# Side-chain swaps in a minibinder for Actin-depolymerizing factor 2

The target is Actin-depolymerizing factor 2: MANAASGMAVHDDCKLKFMELKAKRTFRTIVYKIEDKQVIVEKLGEPEQSYDDFAASLPADDCRYCIYDFDFVTAENCQKSKIFFIAWSPDTAKVRDKMIYASSKDRFKRELDGIQVELQATDPTEMGLDVFKSRTN

Starting minibinder: GDAANLSPAEREALRRRIVELYRALPRDDQRRLLRVLRASARERDSSDQVFARIAAEGPGDEGVALAAMEIEEFGDTREVVRALEQ

Here is the predicted structure of the unmutated complex.
């Protein structure tokens, strides 16, 4: 049953899809939404999803949590990846939603074992490819 | 405020849950939340205004947002204040 006394409920798919992304690399992105007092999986991005398509898919006036599996090449020419958690909280979102997402974030992150980088973004420039690259060193 | 379309049983359960969430808060968060709710009851704030007042106090325990969500659903801020002051 829902854990109503201690935290925001988390739908089982949230962890299952994250584990699938980690183990099989089946998704580029996972977008999570809080709906009806529960965190749910809203969207899954295929490995071919471009950064531009992902960024364009985020709502201008609503909050989300996102996972982005970022591929890069090291200075030694090795292919690597890092799993980014992005707290999307645009300034134009409702105060109610910004508070709920901010308060629920740490508990939700604990469900997702293996996050390597966390970003807080109020607009696309705070989660740009340059920001991703700067966090791979 | 928001008129609740809750049955008497649902309303009672929600009141109990609000008290439960409140009592689980750290003492400073309890005092802050009750102060905000008293002010909101005096001003007849809407649900959005209640959240705005709570958010203006800054980050608090995660339970504050949960309590605020249940208070929003309950709708009657004066009744909530009375329940919390017991």
């Amino acid at each position: 049953m829902a854990n109503a006394a201690s935290g925001m409920a988390v739908h089982d798919d949230c962890k299952l899809k994250f584990m699938e992304l980690k183990a099989k690399r089946t998704f580029r992105t996972i977008v999570y939404k809080i709906e009806d007092k529960q965190v749910i999986v809203e969207k899954l991005g295929e490995p071919e999803q471009s950064y531009d398509d992902f960024a364009a898919s985020l709502p201008a006036d609503d909050c989300r949590y996102c996972i982005y599996d970022f591929d890069f090449v090291t200075a030694e020419n090795c292919q690597k990846s890092k799993i980014f958690f992005i707290a999307w909280s645009p300034d134009t979102a409702k105060v109610r939603d910004k508070m709920i997402y901010a308060s629920s974030k740490d508990r939700f992150k604990r469900e997702l074992d293996g996050i390597q980088v966390e970003l807080q973004a109020t607009d696309p420039t705070e989660m740009g490819l340059d920001v991703f690259k700067s966090r791979t060193n | 405020g928001d008129a609740a379309n809750l049955s008497p049983a649902e309303r009672e359960a929600l009141r109990r849950r609000i008290v439960e969430l409140y009592r689980a808060l750290p003492r400073d968060d309890q005092r802050r939340l009750l102060r905000v709710l008293r002010a909101s009851a005096r001003e007849r704030d809407s649900s959005d205004q209640v959240f705005a007042r709570i958010a203006a106090e800054g980050p608090g325990d995660e339970g504050v947002a949960l309590a605020a969500m249940e208070i929003e659903e309950f709708g009657d801020t004066r009744e909530v204040v009375r329940a919390l002051e017991q």

All structures here are computer models, and all binding effects are predicted from them rather than measured.

## Helices 3 and 4

What is the verdict on E73Y, which replaces a helix 4 glutamate salt-bridged to target Lys37? It is predicted to be highly detrimental, so the starting design remains the reference for comparison. The variant cannot be placed reliably on the target, but losing the charge pair is a plausible cause.

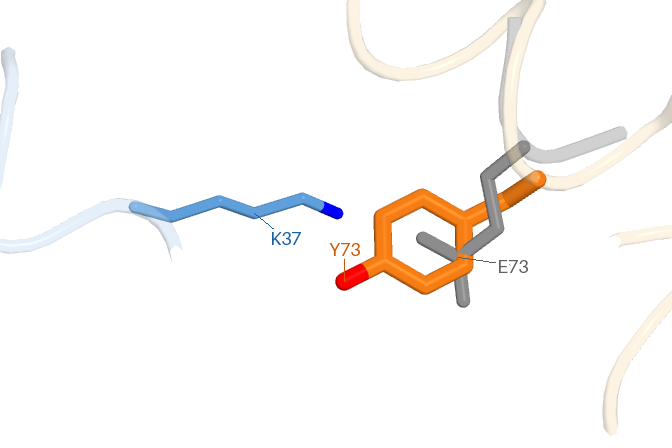
E73Y is laid onto the earlier design's pose, with the old side chain gray, the new one orange and target Lys37 blue. Only one of the repeated predictions is pictured each time, with dashes for its possible hydrogen bonds; the discussion ignores those that don't recur across predictions.

In helix 3, binder Phe51 rests on target Arg96, Met99 and Ile100, and Ile54 on Met99; in helix 4, Glu70 pairs with target Lys37. Does F51W/I54L/E70D gain or lose affinity? It gains greatly in predicted affinity and becomes the reference. Each new residue keeps the same partners. A closer fit may be responsible, but no single swap can be credited.

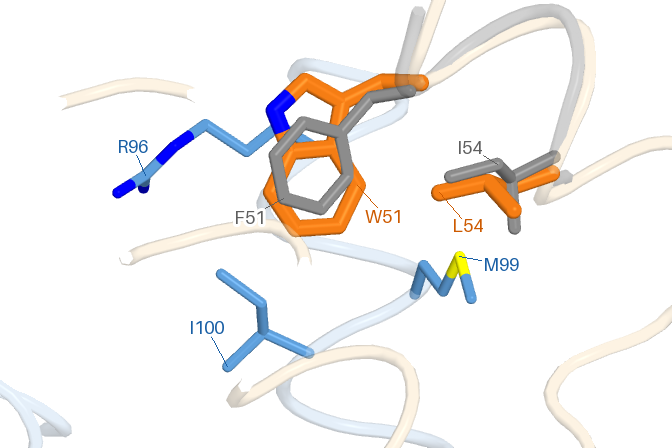
F51W and I54L are shown with target Arg96, Met99 and Ile100.

## Helix 1 and the charged positions

In helix 1, binder Arg17 lies near the like-charged target Lys37, Glu20 has no lasting contact, and Leu21 touches target Ala5. Does binding rise after R17F/E20Y/L21F? No, it is predicted to fall. Phe17 meets target Met1 and Ala4, Phe21 meets Ala4, and Tyr20 finds no steady partner. Losing the Ala5 contact may matter, though the swaps' effects cannot be separated.

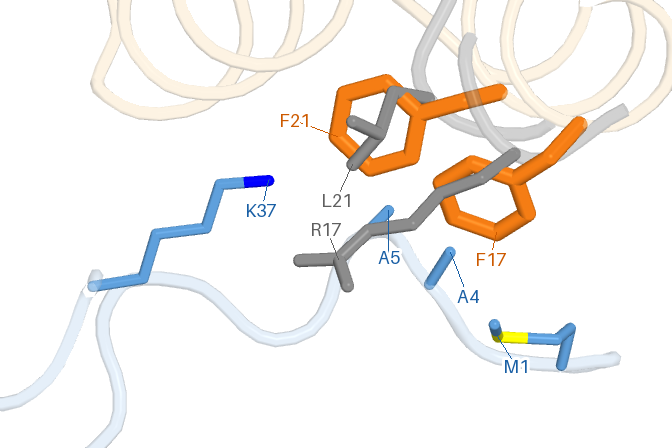
R17F and L21F are shown with target Met1, Ala4, Ala5 and Lys37.

Binder Glu72 in helix 4 lies against target Arg96 and forms a salt bridge with it. How would E72M change engagement? It sharply weakens modelled engagement. Met72 makes no stable contact, although binder Pro59 now reaches target Ala102. The likely cost is leaving Arg96 without its acidic partner.

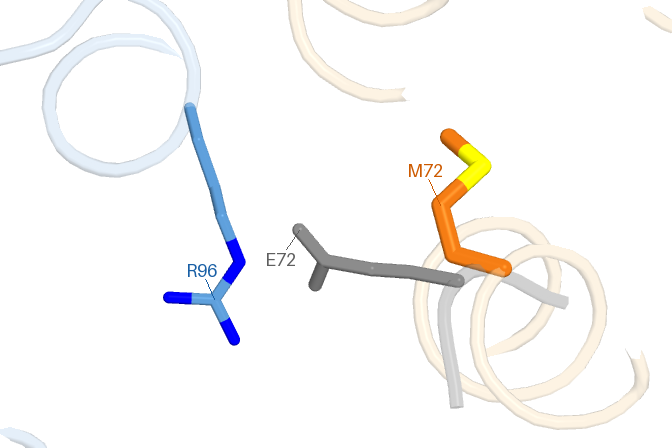
E72M is shown with target Arg96.

Should D61S, at a binder loop position with no consistent target contact, count as a gain-of-binding variant? No, the predicted effect is about neutral, and the reference stands. Ser61 grazes target Ser103, while binder Glu62 gains a hydrogen bond to the target's Met8 backbone and contact with Ser104. These additions apparently bring little net benefit.

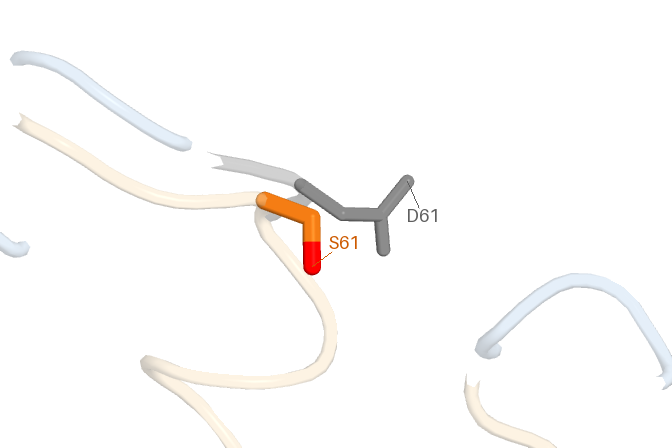
D61S is shown with no target residue near enough to draw.

Would trading the reference for L21E, which replaces the helix 1 leucine resting on target Ala5, improve the design? No, it is a major predicted setback. Glu21 holds no steady contact, and the binder shifts on the target. A charged group is probably a poor match for alanine's nonpolar surface.

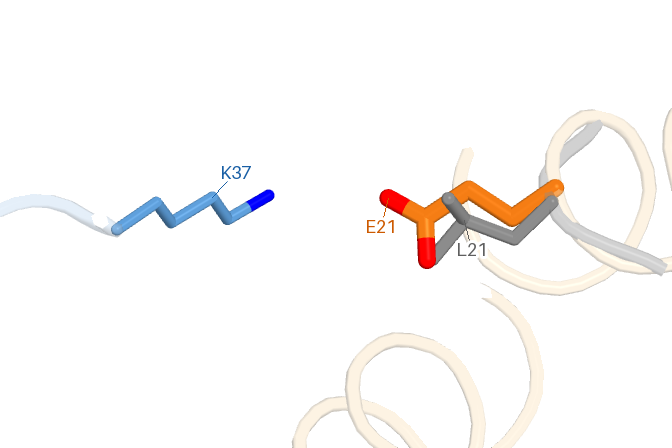
L21E is shown with target Lys37, the old binder laid onto the new pose.

What is the verdict on R17K, at the helix 1 arginine close to target Lys37? It is computed to be roughly neutral and is not kept. Lys17 leaves a positive charge near Lys37, so any repulsion presumably persists.

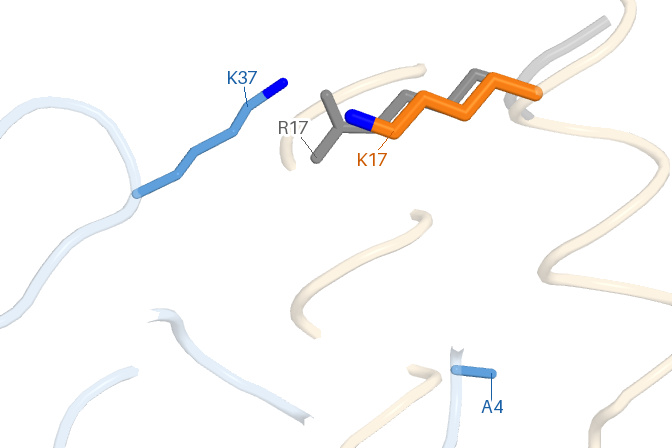
R17K is shown with target Ala4 and Lys37.

## Around target Met8 and Met99

Binder Leu66 in helix 4 covers target Gly7 and Met8. Does L66T gain or lose affinity? Neither: predicted affinity is about the same, and leucine stays. Thr66 keeps both contacts, touches target Ser6 and hydrogen-bonds to its backbone, perhaps making up for the smaller nonpolar surface.

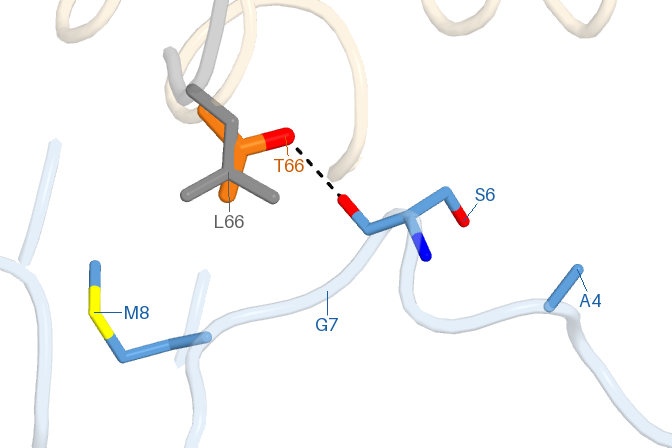
L66T is shown with target Ala4, Ser6, Gly7 and Met8.

Binder Ala55 in helix 3 only brushes target Val95 and Met99. Does binding rise after A55V? No, it stays essentially flat in the prediction, and alanine is retained. Val55 sits more fully against both residues, suggesting that extra bulk is tolerated here but unnecessary.

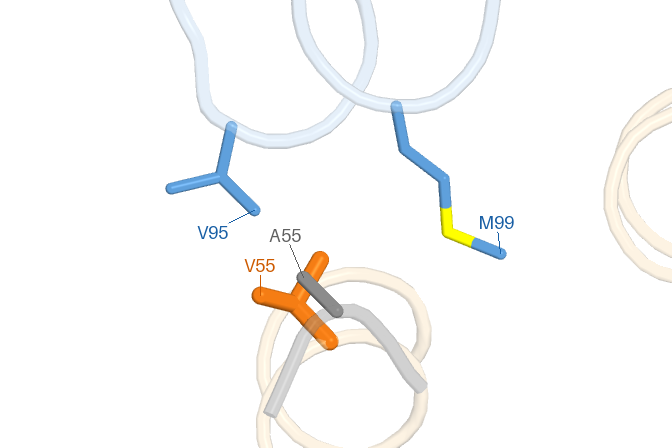
A55V is shown with target Val95 and Met99.

Binder Leu54 rests on target Met99, loop residue Pro59 skims target Met99 and Ser103, and Leu66 covers target Gly7 and Met8. How would L54M/P59V/L66E change engagement? It is expected to weaken it. Met54 and Val59 only graze Met99, while Glu66 touches Gly7 and hydrogen-bonds to its backbone but loses Met8. Poorer packing around the two target methionines may explain the combined result.

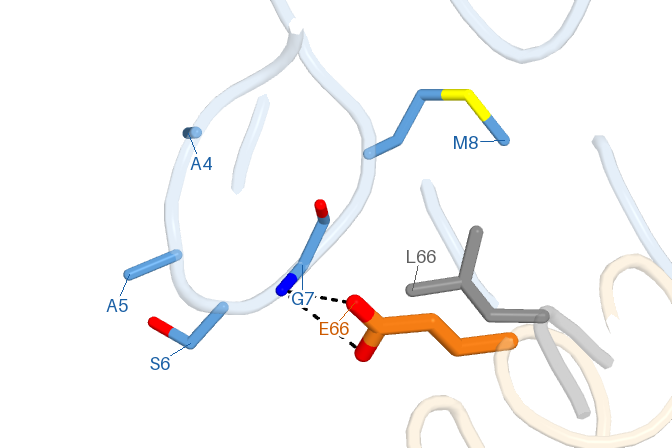
L66E is shown with target Ala4, Ala5, Ser6, Gly7 and Met8.

## The binder's N-terminus and the Arg96 contact

Should D2P, in the binder's N-terminal loop where Asp2 has no regular target partner, be considered a gain-of-binding variant? Yes, it gains predicted binding and becomes the reference. Pro2 has no regular partner either, so the contacts do not explain the gain.

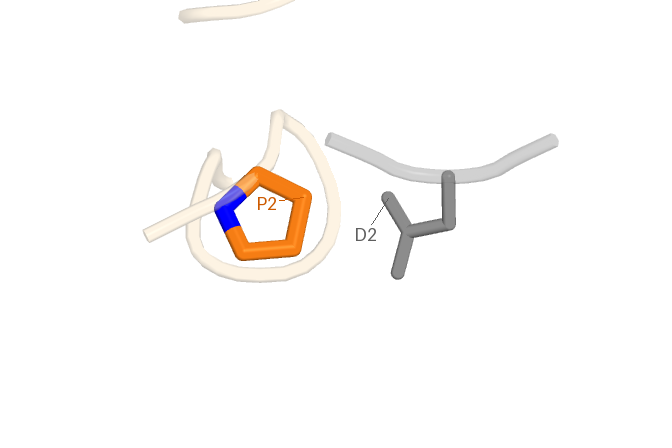
D2P is shown with the old binder laid onto the new pose and no target residue close enough to draw.

Would moving to E72D, which shortens the helix 4 acid that leans on and pairs with target Arg96, improve the design? No, it is a predicted setback. Asp72 scarcely reaches Arg96, though binder Glu62 gains contact with target Ser103. Together with E72M, this suggests that the position needs both charge and length.

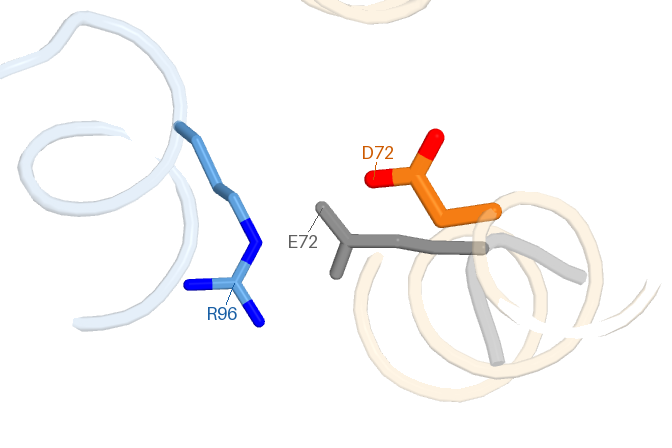
E72D is shown with target Arg96.

## The loop before helix 4 and its neighbours

What is the verdict on G60I, at a binder loop glycine with no sustained target contact? It is predicted to be beneficial, and this variant becomes the reference. Ile60 settles against target Met99, as does binder Ala55. Binder Glu62 gains hydrogen bonds to target Ser104 and the Met8 backbone, while binder Ala65 loses contact with target Ile100. Fuller burial of Met99 and the added hydrogen bonds probably outweigh that loss.

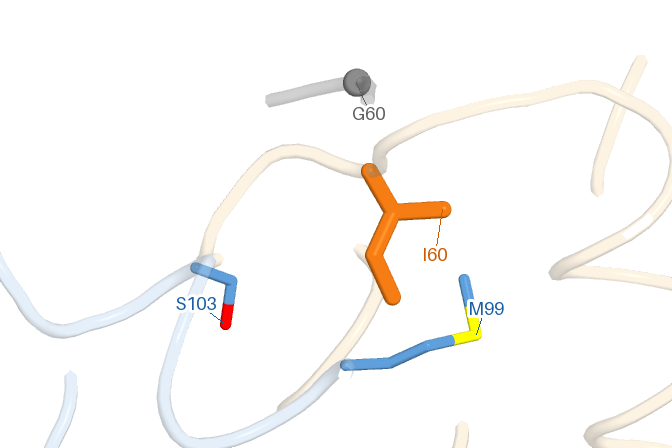
G60I is shown with target Met99 and Ser103.

Does I60N, replacing that loop isoleucine on target Met99, gain or lose affinity? It loses heavily in predicted affinity. Asn60 still meets Met99, but binder Ala55 no longer does, and Glu62 loses its hydrogen bond to target Ser104. A polar amide seems a poor cover for methionine, even when it touches.

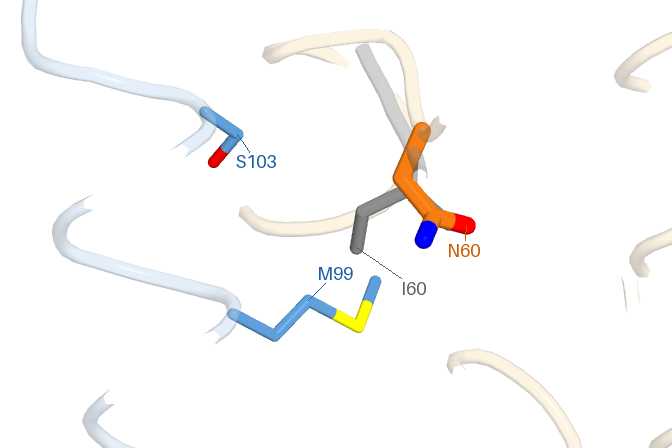
I60N is shown with target Met99 and Ser103.

Binder Ala65 in helix 4 makes only glancing contact with target Ser103. Does binding rise after A65V? No, computed binding falls. Val65 presses on target Ile100 and Ser103, but binder Ala55 loses target Met99, and Glu62 loses both its packing and its hydrogen bond with target Ser104. The branched side chain may wedge neighbouring contacts apart.

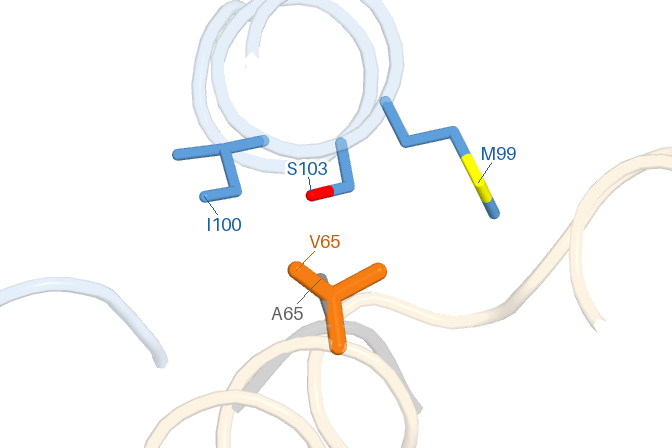
A65V is shown with target Met99, Ile100 and Ser103.

Binder Met69 in helix 4 nestles among target Met8, Lys37 and Ile100. How would M69D change engagement? It greatly weakens predicted engagement. Asp69 forms salt bridges with target Lys37 and Arg96 and still touches Ile100, but leaves Met8. Binder Trp51 gains target Val95; however, binder Leu54 and Glu72 stop packing against target Met99 and Arg96, respectively, and Glu62 loses its hydrogen bond to target Ser104. The new charge pairs probably cannot repay the cost of putting a short acid in a largely nonpolar site.

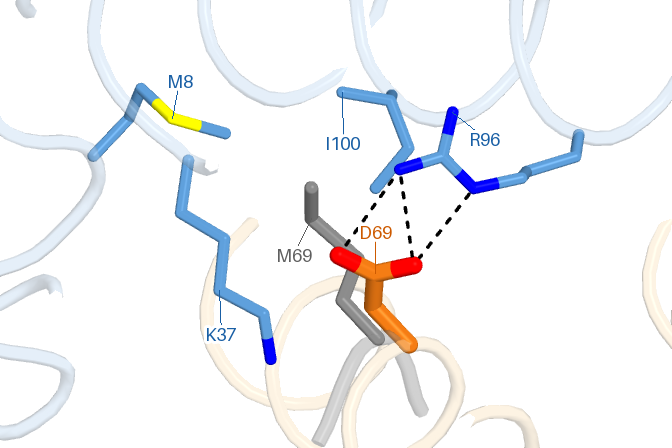
M69D is shown with target Met8, Lys37, Arg96 and Ile100.

In the binder, Ile60 rests on target Met99, Asp61 brushes target Ser103, and Asp70 pairs with target Lys37. Would replacing the reference with I60T/D61T/D70E be an improvement? No, the prediction is a setback. All three keep their partners, and Glu70 also lies along Lys37, but binder Glu62 loses its hydrogen bond to target Ser104. A more polar position 60 may contribute, as with I60N, though this variant does not isolate it.

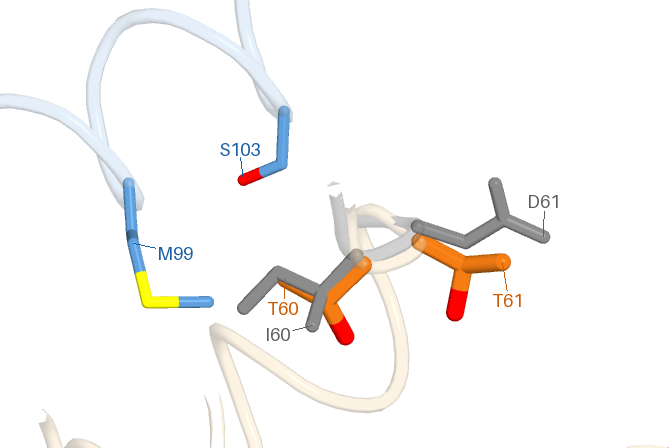
I60T and D61T are shown with target Met99 and Ser103.

## The whole interface

The best design carries D2P/F51W/I54L/G60I/E70D and is predicted to bind far better than the start, with a confidently modelled interface.

Its sequence is: GPAANLSPAEREALRRRIVELYRALPRDDQRRLLRVLRASARERDSSDQVWARLAAEGPIDEGVALAAMDIEEFGDTREVVRALEQ

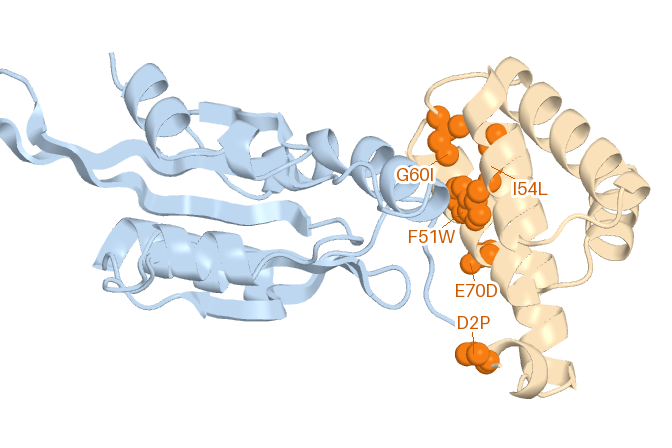
The final complex shows the target in pale blue and the binder in pale orange, with side chains that differ from the start as orange spheres.

The predictions favor a nonpolar cover over target Met99 and Ile100. Binder Trp51, Leu54, Ala55 and Ile60 gather around Met99, while Met69 spans Ile100 and Met8. Leucine suits binder position 21, and either leucine or threonine serves at 66. Proline is favored at position 2 for reasons the contacts do not reveal.

Around this core, the models favor acids facing the target's basic residues: binder Asp70 and Glu73 at Lys37, a full-length Glu72 at Arg96, and Glu62 at Arg107, with its hydrogen bonds to Ser104 and the Met8 backbone. They argue against removing the acid at binder position 72 or 73, adding one at 21 or 69, making 60 polar, or enlarging Ala65. An extra contact alone does not ensure better predicted binding, especially when it displaces existing ones.